Scientist: The target is a bacterial chromosome partitioning protein: MLTISIAIQKGGSGKTTTALNLAAALQRMGKEVLLIDLDPQANLTQSMGIADDIELSIYELLKQAASGELVDTQQAIVHTGVLPLIPANLELASAELELVSIYGREQLLSQVLGQLGDQYDIVVIDCPPAVGMLTVNALTASEYVLMPLQAEFLPFKGVQRFMKNVQLIKKQLNKKLEILGLVLTKFDEHKSMHKEIRAQLQQMYPGKVLETGIRSNISLAKAQEQAKDIFTFDNTANGAKDYRALATEITERLLTMAEQ

The starting design is a 92-residue minibinder: DYGIDVDGLSAEELLAKIRELDAASEASSDDGERARLREQFYYVILVLNTRFGSEAYRNPEIGDLAVARAKANVYALFSPEGSAEKARRRAQ

The predicted pose of the binder on its target:
Amino acid sequence: MLTISIAIQKGGSGKTTTALNLAAALQRMGKEVLLIDLDPQANLTQSMGIADDIELSIYELLKQAASGELVDTQQAIVHTGVLPLIPANLELASAELELVSIYGREQLLSQVLGQLGDQYDIVVIDCPPAVGMLTVNALTASEYVLMPLQAEFLPFKGVQRFMKNVQLIKKQLNKKLEILGLVLTKFDEHKSMHKEIRAQLQQMYPGKVLETGIRSNISLAKAQEQAKDIFTFDNTANGAKDYRALATEITERLLTMAEQ
Amino acid sequence: DYGIDVDGLSAEELLAKIRELDAASEASSDDGERARLREQFYYVILVLNTRFGSEAYRNPEIGDLAVARAKANVYALFSPEGSAEKARRRAQ
């Protein structure tokens, strides 16, 4: 089972849209994929048509692991019209403070995932935009982190900060963790500012910026309003083409990184 | 950094700091101050975990096995041979 966190230290990055549609693209390539909403805002949960007041969510699973109880990971899986999901609920915001005093606090999500056995090929985690207790758990449980970024002036401070945090977590908590790459979202190849930011990121982080960019596409938002992935909503949309290309590039990149 | 000094603090002192920053954030009526306190809160959490996390992952042999397993899993899922083998097993 391969675990991929979708994370960056800045909100509005296209994180939730990427988690949903990359997972859907990987499923269409024949992988068994599980989504986890680890963001207290519960945007992924809502985008999949699930209310954020559900009683058995990732929050309850983390609390069970923290208490030394049997973790009900299988019972928390909601089978949606898109993909299997472990949802977020309203209580998840409380986890940042509640978990900090727990012995083994960084290992709780690893315990939750440990109950899955061989059921899924890939777990995709939609992380919160802060590097707190939830994101530390996600990155400690993951083999890869994918970083969605909107092209805007001065994205580099946030990227540099997150890169430092990932390297610190890798060194101290999770040696297997690797940066899968940076993916530009809402990218417009006709805007000189977007191309300049891409080129600067490529210079700062050689070989880490993915070739595939995700274009602005109204169908992505419309699909989420209808609780659908982009391929089910409109398989011919630019967003569908771009997330399909992203999933292909990620497969090739994973194989290349594993040979190193 | 983040405008807060965490050098030399124990796990217990870091936990106390986290609780202080949470309480101060909740008590603040200024959006800019609340945002700054929340950034400090998350930073101290990161320091707590990276400085006082589980010692087992600092063992080079455990770390090396985890890396090898991650690479093996990538091959099993995404190589042409691994993908074909998995498709045959699921069809049975």
């Amino acid at each position: 089972m391969l675990t991929i966190s979708i994370a960056i230290q800045k909100g509005g990055s296209g994180k939730t849209t990427t988690a949903l549609n990359l997972a859907a693209a990987l499923q269409r390539m024949g992988k068994e994929v599980l989504l986890i909403d680890l963001d207290p805002q519960a945007n992924l949960t809502q985008s999949m048509g699930i209310a954020d007041d559900i009683e058995l969510s990732i929050y309850e699973l983390l609390k069970q692991a923290a208490s030394g109880e049997l973790v009900d990971t299988q019972q928390a899986i909601v089978h949606t019209g898109v993909l299997p999901l472990i949802p977020a609920n309203l209580e998840l915001a409380s986890a940042e403070l509640e978990l900090v005093s727990i012995y083994g606090r960084e290992q709780l999500l690893s315990q939750v995932l440990g109950q899955l056995g061989d059921q899924y090929d890939i777990v995709v985690i939609d992380c919160p935009p802060a590097v707190g207790m939830l994101t530390v758990n996600a990155l400690t449980a993951s083999e890869y982190v994918l970083m969605p970024l909107q092209a805007e002036f001065l994205p580099f401070k946030g990227v540099q900060r997150f890169m430092k945090n990932v390297q610190l977590i890798k060194k101290q908590l999770n040696k297997k963790l690797e940066i899968l790459g940076l993916v530009l979202t809402k990218f417009d190849e006709h805007k000189s500012m977007h191309k300049e930011i891409r080129a600067q990121l490529q210079q700062m982080y050689p070989g880490k910026v993915l070739e595939t960019g995700i274009r602005s596409n109204i169908s992505l938002a419309k699909a989420q309003e209808q609780a659908k992935d982009i391929f089910t909503f409109d398989n011919t949309a630019n967003g569908a083409k771009d997330y399909r290309a992203l999933a292909t590039e990620i497969t090739e990149r994973l194989l290349t990184m594993a040979e190193q | 950094d983040y405008g807060i000094d965490v050098d030399g603090l124990s796990a217990e002192e870091l936990l106390a700091k986290i609780r202080e920053l949470d309480a101060a954030s909740e008590a603040s009526s200024d959006d800019g101050e609340r945002a700054r306190l929340r950034e400090q809160f998350y930073y101290v959490i990161l320091v707590l975990n990276t400085r006082f996390g589980s010692e087992a992952y600092r063992n080079p042999e455990i770390g090396d096995l985890a890396v090898a397993r991650a690479k093996a899993n990538v091959y099993a899922l995404f190589s042409p041979e691994g993908s074909a083998e998995k498709a045959r097993r699921r069809a049975q």

Where do they meet?

Colleague: All structures and binding effects here are computed, not measured. The binder's second helix lies against target Val100, Arg105, Met133 and Ile169, and the following loop reaches target Glu106 and Gln107. Its third helix runs from target Lys175 to a hydrophobic patch around Leu254 and Leu255, bordered by Lys31 and Asp121.

Scientist: Is predicted binding diminished by changing binder Phe41 to Glu, Ile45 to Trp and Leu77 to Asp?

Colleague: Yes, greatly. In the second helix, Phe41 touched target Glu96, and Ile45 touched Val100, Gly132 and Met133; neither replacement keeps a steady contact. In the third, Asp77 puts negative charge beside target Asp121. The pose also shifts. Lost packing and repulsion may both contribute, but the substitutions can't be separated.

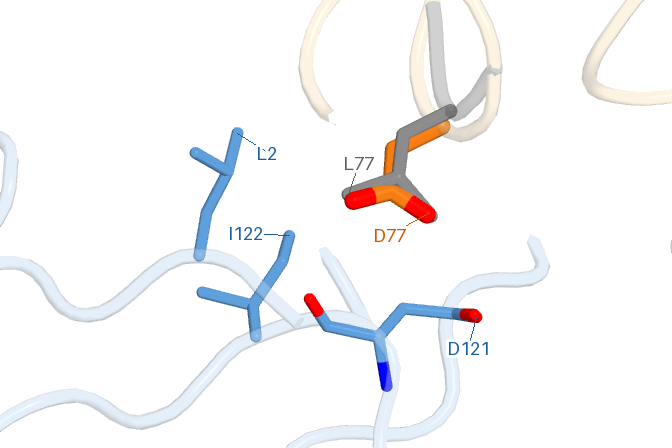
Binder Leu77 to Asp near target Leu2, Asp121 and Ile122, with the old side chain gray, the new one orange and target residues blue. Here and below, any dashes link polar atoms that lie close in one sampled model; the description keeps to bonds found in a majority of the models.

Scientist: With binder Asn49 to Tyr, is the mutant expected to attach better?

Colleague: No, far less well. Asn49, in the second helix, hydrogen-bonds to target Arg105 and nestles against Met133 and Val136. Tyrosine adds contact with Val100 and Glu106 but loses that bond, and binder Leu48 leaves Val100. The ring may be too bulky here.

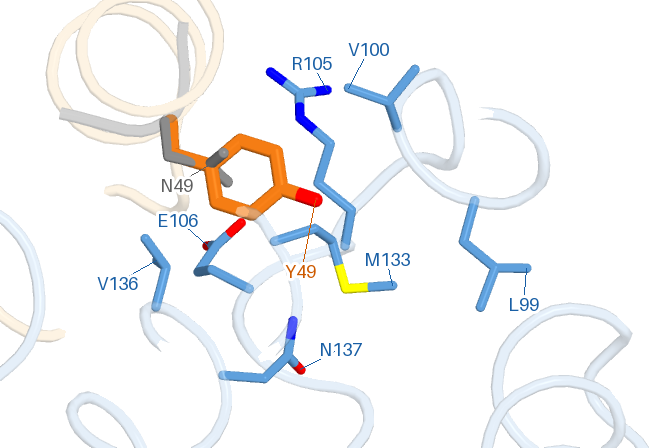
Binder Asn49 to Tyr among target Val100, Arg105, Glu106, Met133 and Val136.

Scientist: Is binder Leu77 to Glu predicted to bind worse?

Colleague: No, about equally. The backbone hydrogen bond to target Lys31 persists, and glutamate adds a salt bridge to that lysine while sitting near negatively charged Asp121. Attraction and repulsion may cancel. The starting design remains the best design so far.

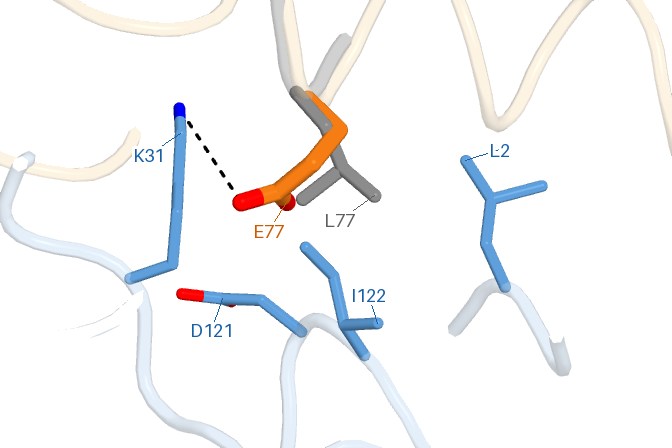
Binder Leu77 to Glu beside target Lys31 and Asp121.

Scientist: Does binder Tyr57 to Val make modelled binding stronger or weaker?

Colleague: Neither; about equal. This loop tyrosine hydrogen-bonds to target Gln107. Valine can't, but it still touches Gln107 and also meets Leu173. Either the bond matters little or the hydrophobic contact compensates.

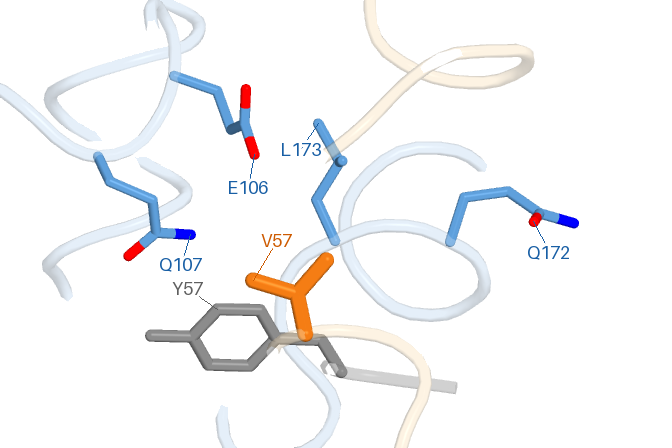
Binder Tyr57 to Val near target Gln107 and Leu173.

Scientist: After binder Tyr2 to Lys, Gly53 to Ala and Lys71 to Tyr, does predicted binding go down?

Colleague: Yes, sharply, and the mutant has no reliable placement on the target. Previously, Tyr2, near the binder's N-terminus, rested against target Arg161, and loop residue Gly53 grazed Arg105, Glu106 and Leu173. Third-helix Lys71 touched Ala258 and hydrogen-bonded to the Gln260 backbone. Lysine might repel Arg161, or alanine might strain the loop, but these are guesses.

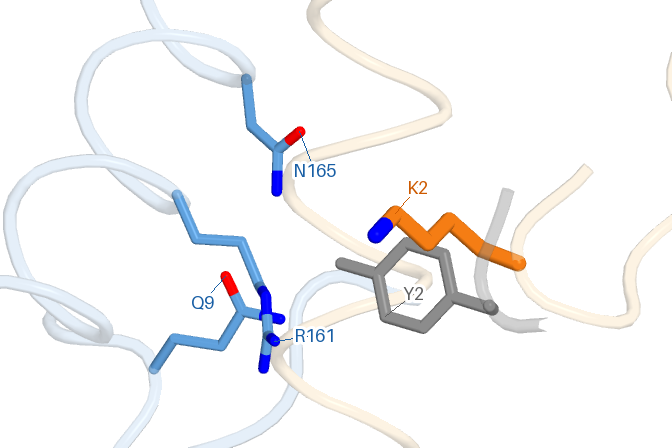
Binder Tyr2 to Lys, laid onto the earlier design's pose, near target Gln9, Arg161 and Asn165.

Scientist: Does binder Glu61 to His hurt or help in the predictions?

Colleague: It helps, making this the best design so far. Neither residue at this third-helix position steadily touches the target, and binder Asp22 actually loses its packing against target Leu97. The contacts don't explain the gain, though removing a negative charge could act indirectly. His61 is carried forward.

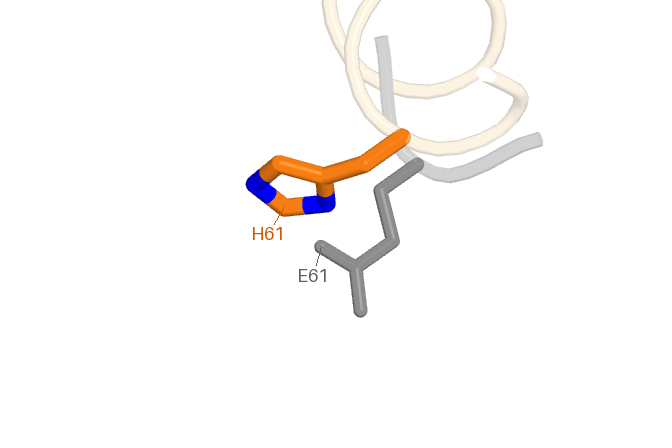
Binder Glu61 to His, with no target residue close enough to be drawn.

Scientist: On that design, is computed binding diminished by binder Phe78 to Leu?

Colleague: No, it is essentially undiminished. At the end of the third helix, leucine gives up target Lys31 and Ile122 but keeps Thr251, Leu254 and Leu255. A smaller hydrophobic side chain apparently covers enough of this patch. With no gain, Phe78 stays.

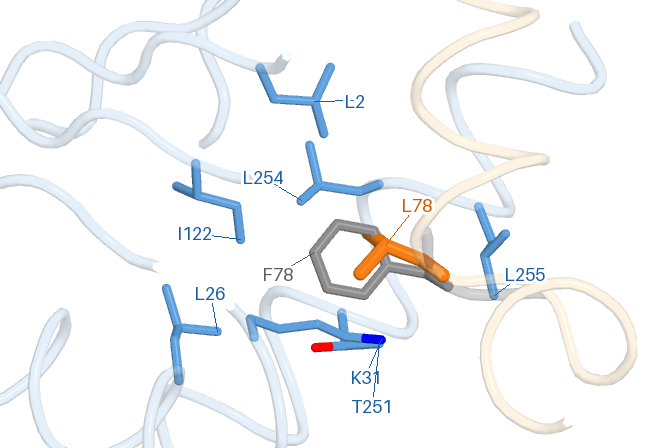
Binder Phe78 to Leu among target Lys31, Ile122, Thr251, Leu254 and Leu255.

Scientist: With binder Asp22 to His, Tyr57 to Thr and Ser79 to Ala, is attachment predicted to improve?

Colleague: Yes, it improves. In the first helix, His22 settles against target Leu97, which aspartate only brushed. Thr57 gives up Gln107, keeps Leu173 and adds Glu106. Loop residue 79 only skims target Leu255 either way. A mostly neutral ring plausibly suits Leu97 better than a carboxylate, but no single substitution can be credited. All three join His61 in the best design so far.

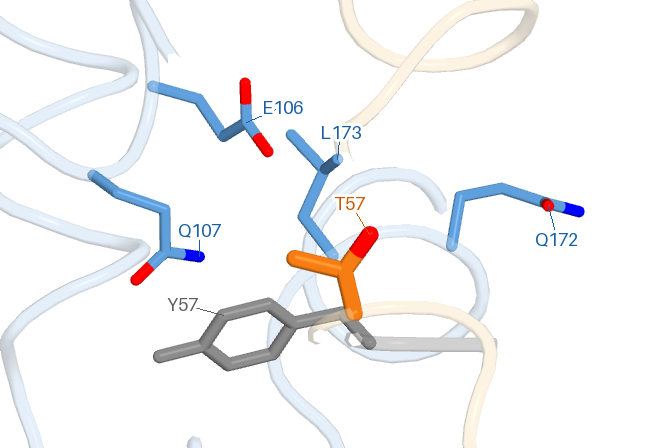
Binder Tyr57 to Thr near target Glu106, Gln107 and Leu173.

Scientist: Is binder Asn49 to Glu expected to bind worse?

Colleague: Yes, far worse. Target Arg105 might look like a salt-bridge partner, but no bridge appears and the hydrogen bond is lost. Glutamate lies against Met133 and Val136, close to the like charge of Glu106. Putting a carboxylate in such surroundings is probably costly.

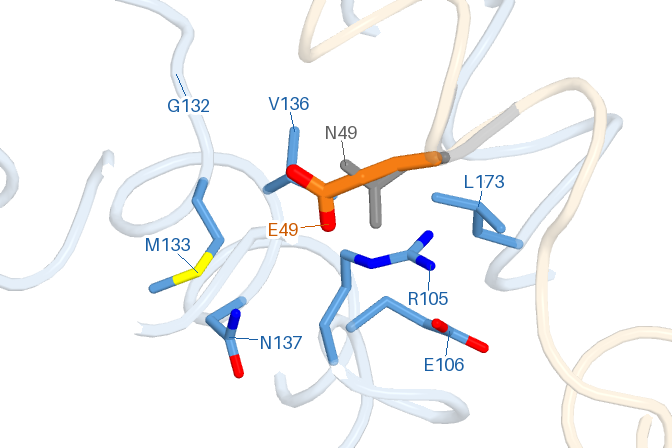
Binder Asn49 to Glu among target Arg105, Glu106, Met133 and Val136.

Scientist: Is modelled binding stronger or weaker with binder Tyr2 to Trp, Ser54 to His and Val67 to Tyr?

Colleague: Much weaker. Trp2 still touches target Arg161. In the loop, His54 meets target Tyr103 and Gly104 and keeps the backbone hydrogen bond to Glu106, but loses serine's side-chain bond. In the third helix, Tyr67 keeps target Lys176 and trades Lys175 for a hydrogen bond to Glu178. Binder Asn49 also loses its bond to Arg105. The added bulk may unsettle the fit, though no one substitution is isolated.

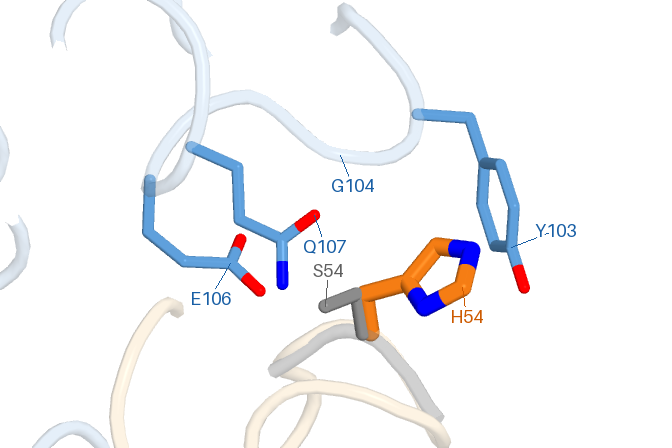
Binder Ser54 to His near target Tyr103, Gly104 and Glu106.

Scientist: After binder Asn49 to Leu, does predicted binding go down?

Colleague: No, it stays level, so Asn49 is kept. Leucine touches target Arg105, Glu106, Met133 and Val136 without the hydrogen bond. Binder Leu48 leaves Val100, as it does with tyrosine and glutamate, so neither loss alone explains those mutants. The site seems to accept a modest, uncharged side chain, with hydrophobic packing perhaps replacing the bond.

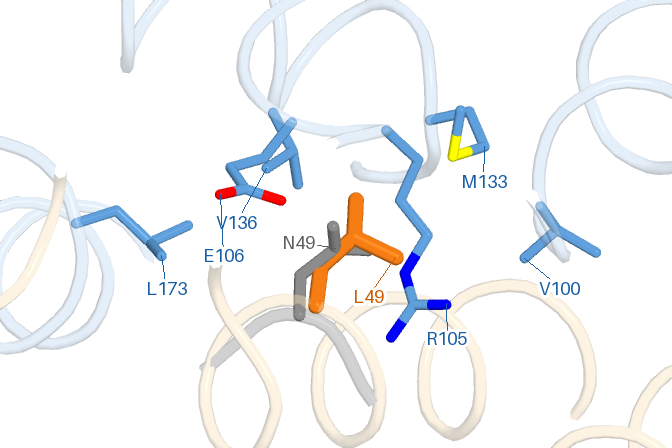
Binder Asn49 to Leu among target Arg105, Glu106, Met133 and Val136.

Scientist: Is binder Ile45 to Met expected to hurt or help?

Colleague: It hurts. Methionine keeps target Val100 and reaches Glu96 but abandons Gly132 and Met133, while binder Leu48 slips off Val100. Isoleucine's compact, branched shape probably fits better. Tryptophan lost these contacts too, though alongside other substitutions.

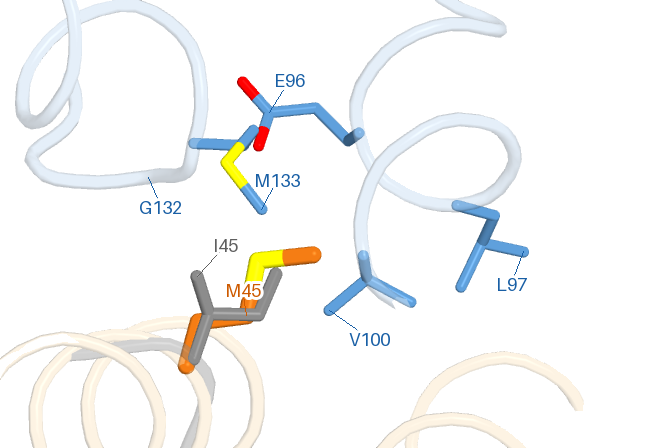
Binder Ile45 to Met near target Glu96, Val100, Gly132 and Met133.

Scientist: Is computed binding diminished by binder Tyr75 to His, Leu77 to Trp and Ala79 to Met?

Colleague: Yes, diminished. In the third helix, His75 still touches target Ala258 and Glu259, but loses Leu255 and tyrosine's hydrogen bond to the Glu259 backbone. Trp77 keeps leucine's contacts and adds target Leu2 and Ile122, while Met79 has no steady partner. The losses at 75 may outweigh the new packing, but any of the three could be responsible.

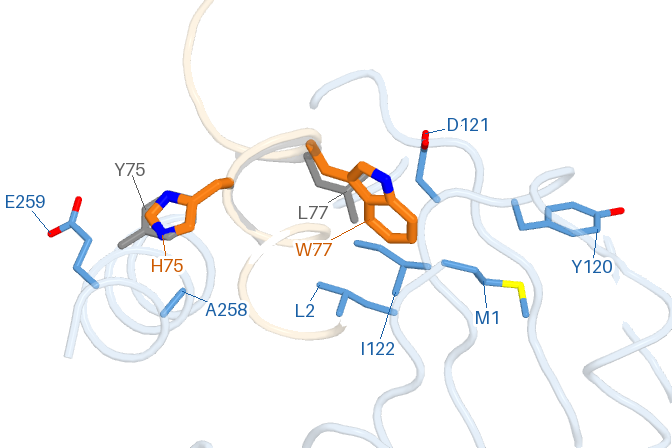
Binder Leu77 to Trp and Tyr75 to His near target Leu2, Asp121, Ile122, Ala258 and Glu259.

Scientist: With binder Ser54 to Ala, Glu55 to Asp and Tyr75 to Arg, is the mutant predicted to attach better?

Colleague: No, less well. Ala54 retains only the backbone hydrogen bond to target Glu106, and loop residue 55 has no steady contact either way. Arg75 hydrogen-bonds to the target's Ala258 backbone but loses tyrosine's packing and its bond to Glu259. Positions 54 and 75 are plausible causes, though neither is tested alone.

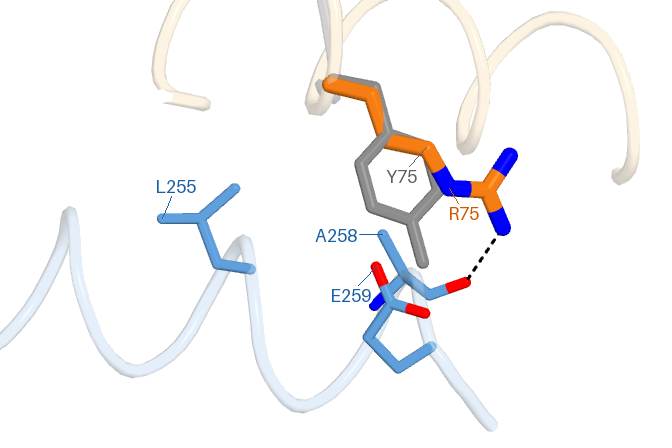
Binder Tyr75 to Arg near target Leu255, Ala258 and Glu259.

Scientist: Which design is best overall?

Colleague: It carries Asp22 to His, Tyr57 to Thr, Glu61 to His and Ser79 to Ala. It is predicted to bind far better than the start, with a confidently modelled interface: DYGIDVDGLSAEELLAKIRELHAASEASSDDGERARLREQFYYVILVLNTRFGSEATRNPHIGDLAVARAKANVYALFAPEGSAEKARRRAQ

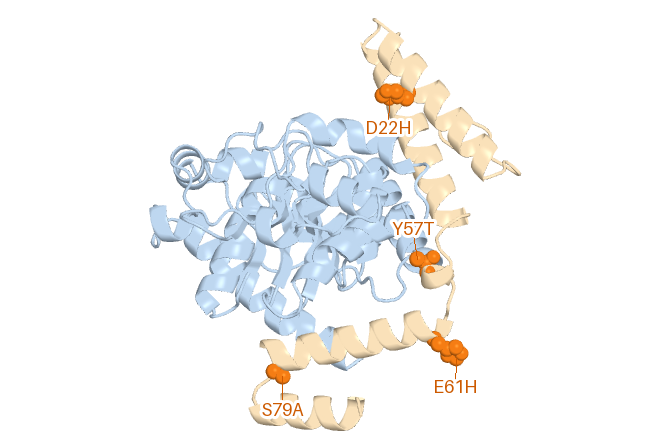
The whole final complex, with the target pale blue, the binder pale orange and side chains that differ from the start as orange spheres.

Scientist: What does this target want from a binder?

Colleague: The predictions favor a close fit along two helices. On the second, they favor branched, hydrophobic Ile45 against target Val100, Gly132 and Met133, and modest, uncharged Asn or Leu at 49 beside target Arg105. On the third, binder Val74 and either Phe or Leu at 78 cover the patch around target Leu254 and Leu255, while position 77 tolerates Leu or Glu.

Binder His61 is favored for reasons the contacts don't reveal, and His22, Thr57 and Ala79 are favored as a group. More tentatively, the predictions favor keeping Ser54 bonded to target Glu106, and Tyr75 against target Leu255 and Glu259. They argue against a bulky ring or negative charge at binder position 49, and against methionine at 45.